# Design review: a nanobody against a DUF4911 protein

The target is the DUF4911 domain-containing protein from Capnocytophaga canimorsus.

Target sequence: MFWFRNYFEWNKMGFLIKINSFFGKNYMVSDIQTIVFQSYGFKIIKNNGNEKTFCLKHITAESKQRLFDILKSYKGITFISAE

Starting nanobody, numbered sequentially along the chain: AVQLQASGGGFVQPGGSLRLSCAASGFLSSNSVMGWFRQAPGKEREFVSAISWGSGTRYYADSVKGRFTISRDNSKNTVYLQMNSLRAEDTATYYCARLPNDGLYGLILVSGYDVWGQGTQVTVSS

Backbone model:
């Protein structure tokens, strides 16, 4: 039986994010074009056009806001809200 | 072919409001996205807001979220940008444009949009 843990680790150059999965996803900030904030999560769009959506449906509002604040602290990324 | 006509610009004091309109002549498919860009003197054209013609999903640059509201009226083939709490930094020529697909990669890129309206000037000054 597998279980899932949420995990976020970051520094000035990038981050590792793991949402309800066994494996995390590494991102270099320099590879990211856009982050689109959504009601229940966010989407990362890389400079090469690749997209990945992260669902934060089960994450508390406080933890979600802290994550978004950290992501918005990065330079060189375009931030958009979707409604 | 689609043609776009932007209107509604003007001169306004800081804190004021304006409503821009973008009337489309021709067919807008459900895959189309209608966007607003702006260009201040000496700067590159930058993304402001967009709306998916099919789904109605609305997109906002972080700098305008909470102050600007995009909407559409399908019966008039028109997109609106309600601009509230205007600031000096919002001074620019505003352009509406059509993105012919609903992919997000091209949403913020000028090169993704294949039809452009004429600009409408918005000036926010004391």
């Amino acid at each position: 039986m597998f279980w899932f843990r949420n995990y976020f680790e970051w520094n000035k150059m990038g981050f590792l994010i793991k949402i309800n999965s066994f494996f995390g996803k590494n991102y270099m900030v320099s590879d990211i074009q856009t982050i689109v904030f959504q009601s229940y999560g966010f989407k990362i769009i890389k400079n090469n056009g690749n997209e990945k959506t992260f669902c934060l449906k089960h994450i508390t509002a406080e933890s979600k806001q802290r994550l978004f604040d950290i992501l918005k602290s990065y330079k060189g990324i375009t931030f958009i809200s979707a409604e | 072919a689609v043609q776009l006509q932007a209107s509604g610009g003007g001169f306004v004091q800081p804190g004021g409001s304006l409503r821009l309109s973008c009337a489309a002549s021709g067919f807008l498919s459900s895959n189309s996205v209608m966007g607003w860009f702006r260009q201040a003197p000496g700067k590159e054209r930058e993304f402001v807001s967009a709306i998916s013609w099919g789904s109605g999903t609305r997109y906002y640059a972080d700098s305008v979220k909470g102050r600007f509201t995009i909407s559409r009226d399908n019966s008039k083939n028109t997109v609106y940008l309600q601009m509230n709490s205007l600031r000096a930094e919002d001074t620019a020529t505003y352009y509406c444009a059509r993105l012919p697909n609903d992919g997000l990669y091209g949403l913020i890129l000028v090169s993704g949009y294949d039809v452009w309206g004429q600009g409408t000037q918005v000036t926010v000054s004391s």

Every structure and binding effect described here comes from computational prediction rather than measurement.

## 1. I108H

Binder Ile108, in CDR3, rests against target Gln33, Thr78 and Ile80. Predicted binding strength for the I108H variant is far lower than for the parent sequence, here the starting design. The variant cannot be placed reliably on the target. A polar imidazole may be a poor substitute for an aliphatic group beside target Ile80.

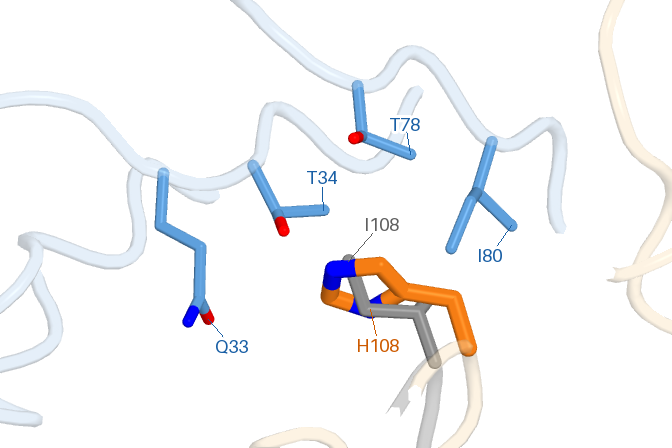
I108H is shown with the old side chain in gray, the new one in orange, and target Gln33, Thr34, Thr78 and Ile80 in blue. In every panel, a dashed line is a polar contact in that particular model; some don't hold up in repeat predictions, and the text doesn't count them.

## 2. R58H

Binder Arg58, in CDR2, shares a backbone-to-backbone hydrogen bond with target Glu83. R58H is expected to weaken the complex. No dependable binding geometry emerges. Histidine could make the same backbone bond but is mostly neutral, so the cost may be lost attraction to the acidic target residue.

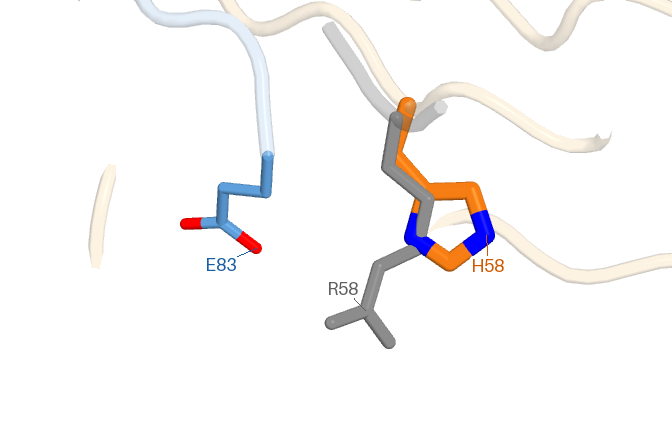
R58H is shown beside target Glu83.

## 3. R58F

R58F puts a nonpolar ring on the binder residue whose backbone pairs with target Glu83. In the prediction, this variant binds far less strongly than the parent sequence. Its placement is uncertain, but phenylalanine offers a carboxylate neither a positive charge nor a side-chain hydrogen bond, which may explain the loss.

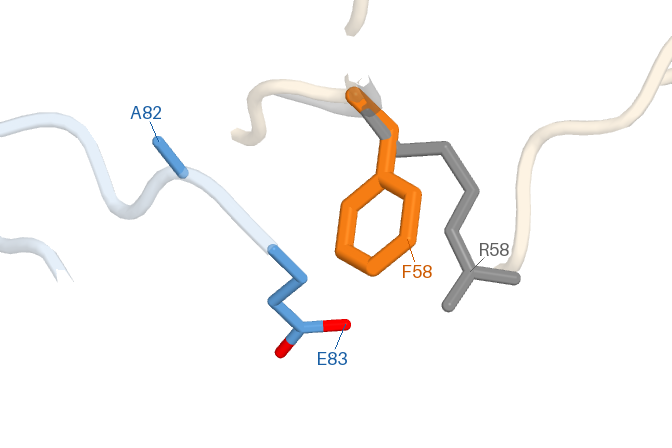
R58F is laid onto the earlier design's pose, near target Ala82 and Glu83.

## 4. L109Y

Binder Leu109, in CDR3, only grazes target Gln33. Set against the parent sequence, L109Y is predicted to underperform. There is no trustworthy pose to inspect, and so slight an original contact explains little. The larger ring might disturb the way the loop sits.

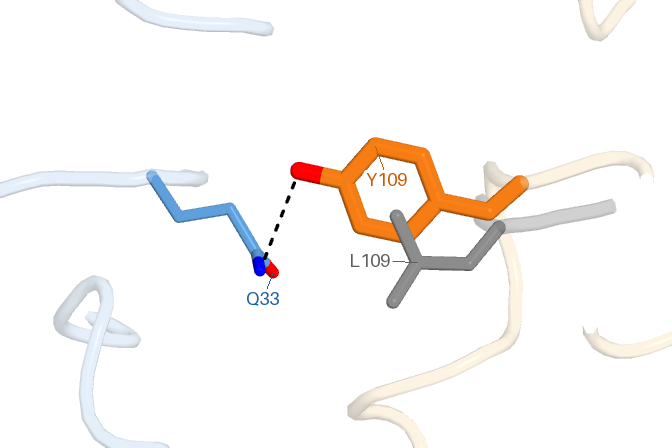
L109Y is shown beside target Gln33.

## 5. Y105I

Binder Tyr105, in CDR3, lies against target Gln33 and Gly49 and hydrogen-bonds to the backbone of target Asn47. Computed binding strength for the Y105I variant is lower than for the parent sequence. Its contacts cannot be assigned with confidence. Branched, wholly nonpolar isoleucine probably suits this partly polar patch less well.

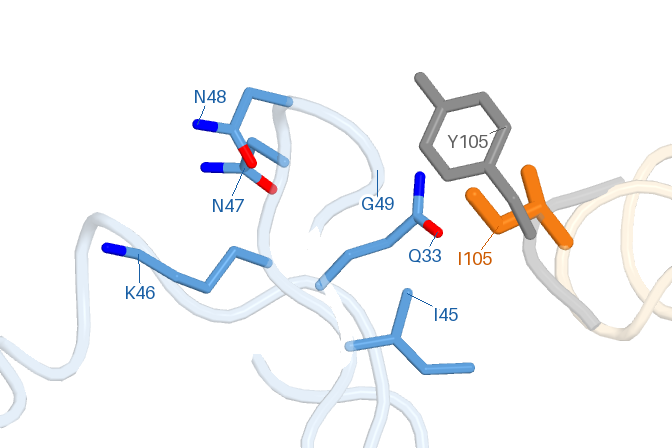
Y105I is shown with target Gln33 and the stretch from Ile45 to Gly49.

## 6. R58A

R58A trims binder Arg58, the backbone partner of target Glu83, to a methyl side chain. The mutation is expected to weaken the complex, and it yields no well-defined pose. Alanine is unlikely to clash, which suggests that the arginine side chain itself contributes something.

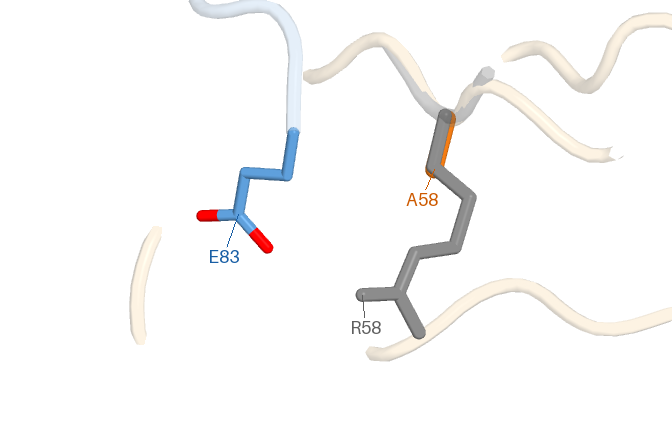
R58A is shown next to target Glu83.

## 7. R58Y

R58Y places a phenol ring where binder Arg58 pairs with target Glu83. The variant is modelled as binding much less strongly than the parent sequence. Its orientation on the target is unresolved. As with phenylalanine, a bulky, rigid ring may add a steric cost to the loss of charge.

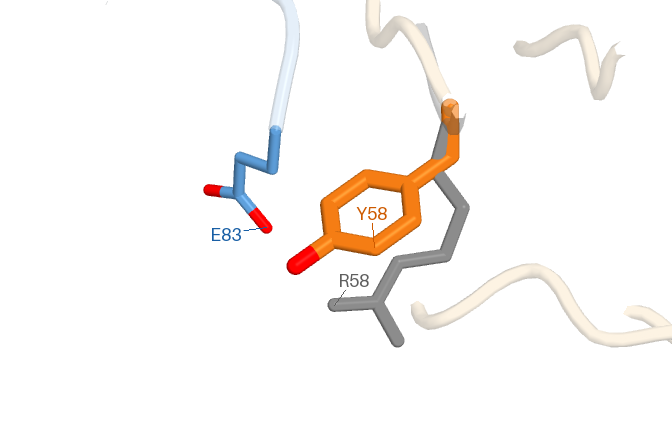
R58Y is laid onto the earlier design's pose, beside target Glu83.

## 8. R58N

R58N gives the same binder position a short, neutral amide opposite target Glu83. Its predicted standing is far below that of the parent sequence, and no reliable complex emerges. Polarity alone apparently cannot replace arginine. Lost charge is common to all these replacements, though it does not explain why asparagine fares worse than alanine.

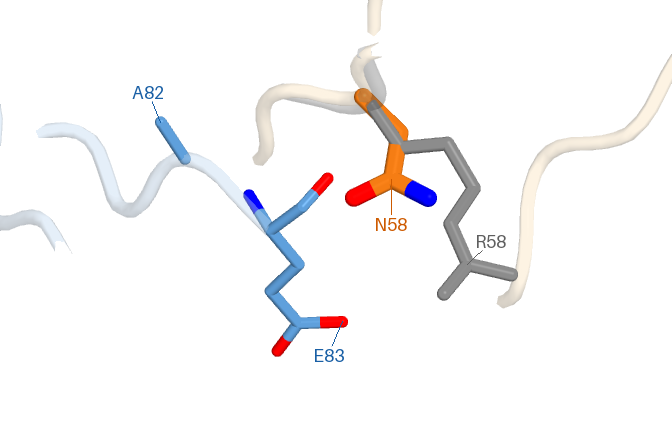
R58N is laid onto the earlier design's pose, near target Ala82 and Glu83.

## 9. Y105S

Y105S swaps binder Tyr105, which contacts target Gln33, Asn47 and Gly49, for a small polar residue. Predicted binding strength is about level with the parent sequence. The tyrosine contacts give way to a hydrogen bond from the Ser105 backbone to target Glu51, and binder Tyr59 gains packing against target Val36. These contacts may offset the missing ring. The starting design remains the parent.

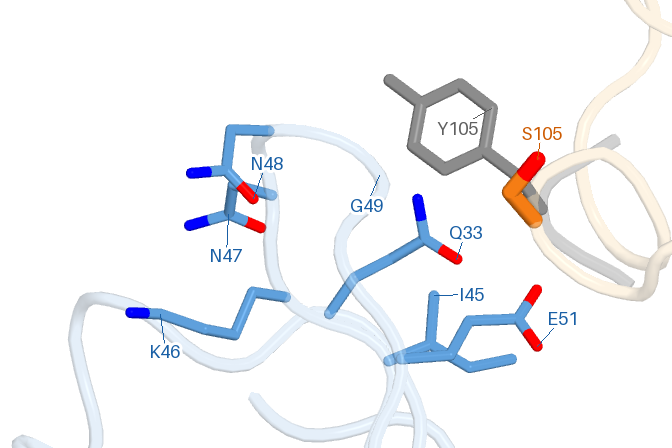
Y105S is shown with target Gln33, Ile45 through Gly49, and Glu51.

## 10. I108P

I108P introduces proline where binder Ile108 meets target Gln33, Thr78 and Ile80. The mutation is expected to strengthen the complex. Pro108 keeps only the contact with target Ile80, while binder Leu109 now settles against target Gln33. Proline restricts the backbone and may hold CDR3 in a favorable shape while still offering a nonpolar surface. I108P is carried forward into the parent sequence.

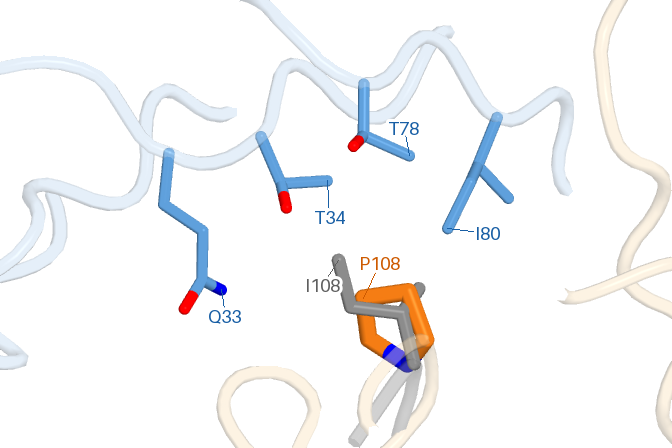
I108P is shown with target Gln33, Thr34, Thr78 and Ile80.

## 11. G106Y

Binder Gly106, in CDR3, has no persistent contact with the target. The G106Y variant is predicted to bind far less strongly than the parent sequence. It has no convincing bound arrangement. In this version of the loop, the position may need glycine's small size or backbone freedom.

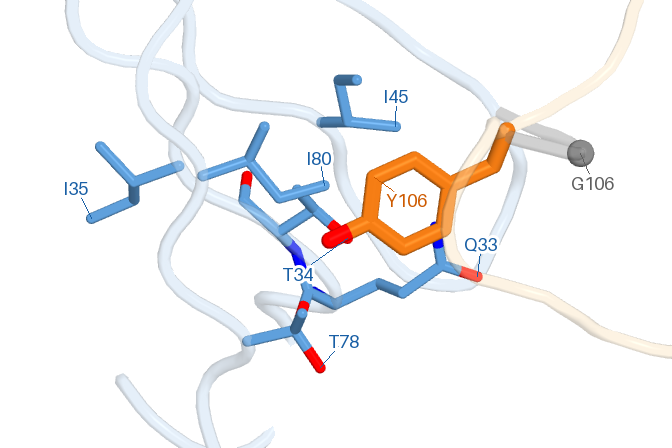
G106Y is laid onto the earlier design's pose, with target Gln33, Thr34, Ile35, Ile45, Thr78 and Ile80.

## 12. P108L

Binder Pro108 sits against target Ile80. Compared with the parent sequence, P108L is predicted to underperform by a wide margin. Where the leucine would lie is uncertain. Hydrophobicity alone seems insufficient here, consistent with a role for proline's compact shape or backbone constraint.

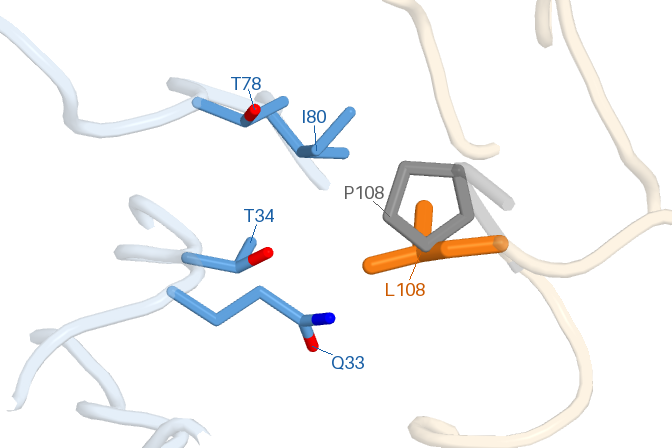
P108L is shown with target Gln33, Thr34, Thr78 and Ile80.

## 13. G103S

Binder Gly103, in CDR3, makes no lasting contact with the target. Modelled binding strength for the G103S variant is higher than for the parent sequence. Serine makes no lasting contact either, so the contacts do not explain the gain. Replacing glycine may reduce the loop's flexibility. G103S joins I108P in the parent sequence.

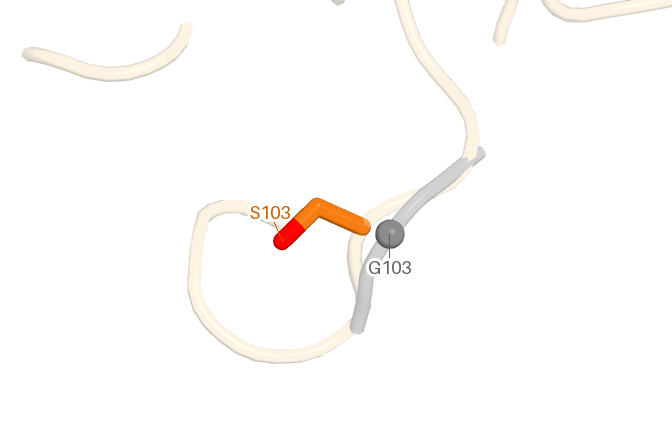
G103S is shown with no target residue close enough to be drawn.

## 14. Y105L

In the current parent, binder Tyr105 lies against target Gln33, Ile45 and Gly49. It also hydrogen-bonds through its backbone to target Gln33 and through its side chain to the backbone of target Asn47. Y105L is expected to weaken the complex. Leucine keeps the packing with target Ile45 and Gly49 but loses the Gln33 and Asn47 interactions, suggesting that nonpolar contact alone is not enough here.

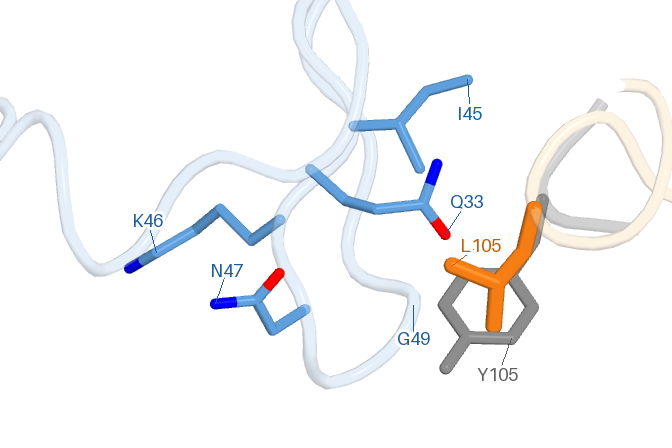
Y105L is shown with target Gln33, Ile45, Lys46, Asn47 and Gly49.

## 15. G106Y

G106Y is now made in a parent carrying both Ser103 and Pro108, where binder Gly106 still has no stable target contact. The variant is predicted to bind more strongly than the parent sequence. Tyr106 gains no stable contact, so the effect is presumably indirect. The only sequence difference from variant 11 is Ser103, which may let the loop accommodate the ring. G106Y is carried forward.

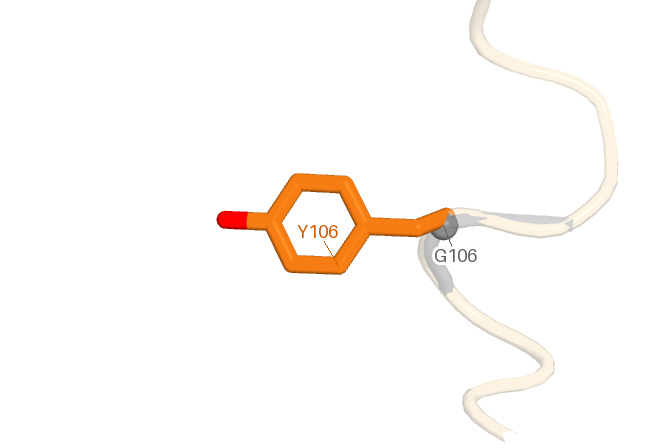
G106Y is shown with no target residue near enough to be drawn.

## 16. P108H

Binder Pro108 now touches target Thr78 and Ile80. P108H ranks below the parent sequence in predicted binding. Histidine contacts target Gln33 and Thr78 but leaves Ile80, and binder Asp62 loses its packing against target Phe79. The larger, polar ring may shift the binder enough to disturb a framework contact.

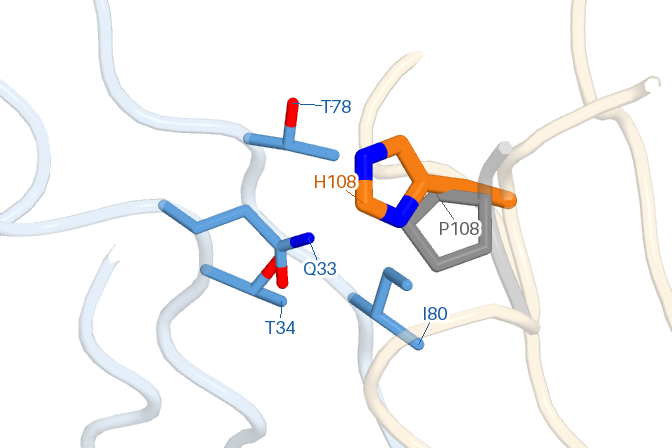
P108H is shown with target Gln33, Thr34, Thr78 and Ile80.

## 17. L104Y

Binder Leu104, in CDR3, nestles against target Lys43 and Ile45. Computed binding strength for the L104Y variant is lower than for the parent sequence. Tyrosine retains those partners and also reaches target Val36, so lost contacts cannot account for the result. Leucine may simply fit the aliphatic parts of these side chains better.

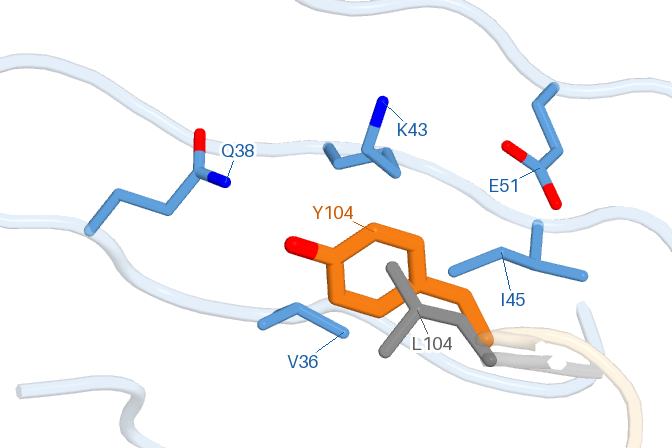
L104Y is shown with target Val36, Gln38, Lys43, Ile45 and Glu51.

## 18. Y105G

Y105G removes the side chain of binder Tyr105, which spans target Gln33, Ile45, Asn47 and Gly49. The mutation is expected to weaken the complex greatly. Glycine keeps only its backbone hydrogen bond to target Gln33. Elsewhere, binder Arg58 loses the salt bridge it makes with target Glu83 in the parent, and binder Leu107 and Pro108 lose contact with target Ile80 and Thr78, respectively. Lost packing and added flexibility probably loosen the wider interface.

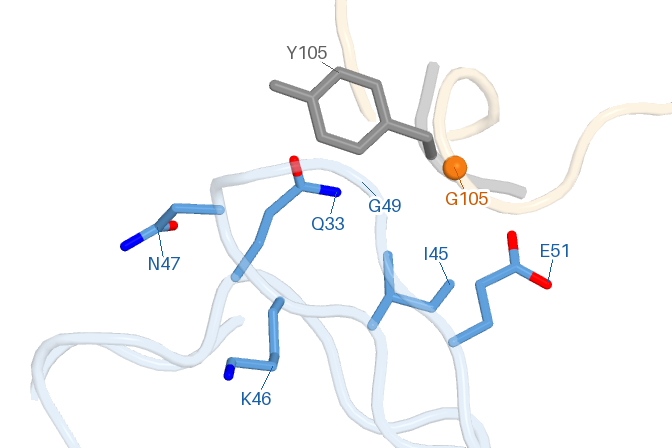
Y105G is shown with target Gln33, Ile45, Lys46, Asn47, Gly49 and Glu51.

## 19. N101T

Binder Asn101, in CDR3, does not consistently touch the target. The N101T variant is predicted to bind about as strongly as the parent sequence. Threonine finds no consistent partner either, so this exchange of small polar residues seems to matter little. It is not carried forward.

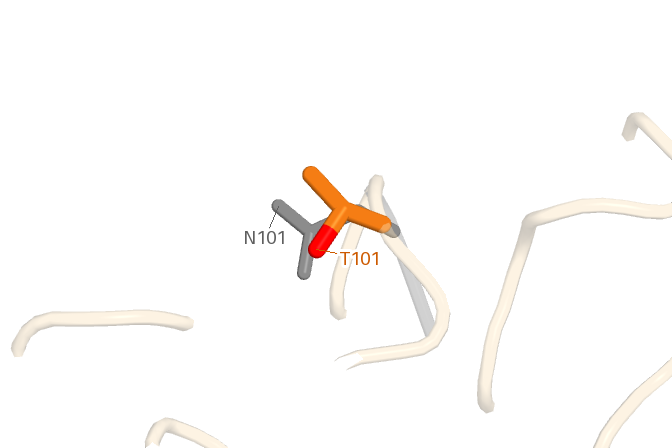
N101T is shown with no target residue close enough to appear.

## The best design and what the predictions favor

The best design is variant 15, which carries G103S, G106Y and I108P. Its predicted binding is far better than that of the starting design, and its interface is modelled with moderate confidence.

Final sequence: AVQLQASGGGFVQPGGSLRLSCAASGFLSSNSVMGWFRQAPGKEREFVSAISWGSGTRYYADSVKGRFTISRDNSKNTVYLQMNSLRAEDTATYYCARLPNDSLYYLPLVSGYDVWGQGTQVTVSS

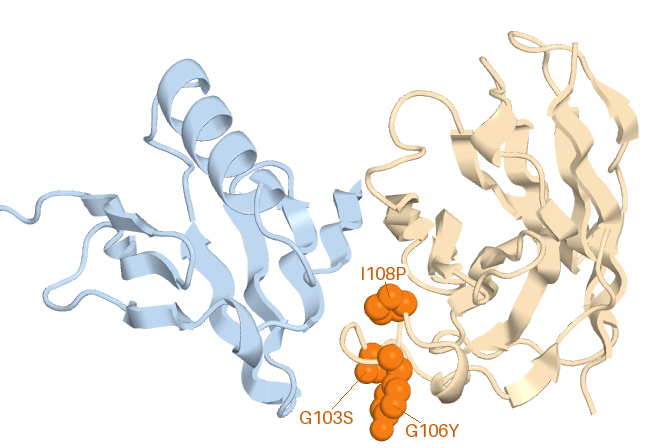
The whole final complex is shown with the target in pale blue, the binder in pale orange, and the side chains changed by G103S, G106Y and I108P as orange spheres.

The predictions favor a binder that pairs with the target's C-terminal strand. Binder Arg58, Tyr60 and Asp62 make backbone hydrogen bonds with target Glu83, Ser81 and Phe79, respectively. Complementary charges flank this pairing, with salt bridges from binder Arg58 to target Glu83 and from binder Asp62 to target Lys72. Binder Phe47, Tyr59, Leu107 and Pro108 cover target Ile80 with aromatic and aliphatic side chains. Of these binder positions, only 58 and 108 are varied, so the case for the others rests on modelled contacts.

In CDR3, the predictions favor compact, rigid proline at 108, leucine over tyrosine at 104 and 109, and tyrosine at 105, where it combines packing with hydrogen bonding. Serine at 105 holds level in the starting design but is untested in the final loop. Ser103 and Tyr106 appear to help indirectly and are best kept together, since Tyr106 is strongly disfavored when position 103 is glycine.

The changes to avoid, on these predictions, are giving up the arginine at binder position 58, placing histidine or leucine at 108, and using glycine or a purely aliphatic side chain at 105.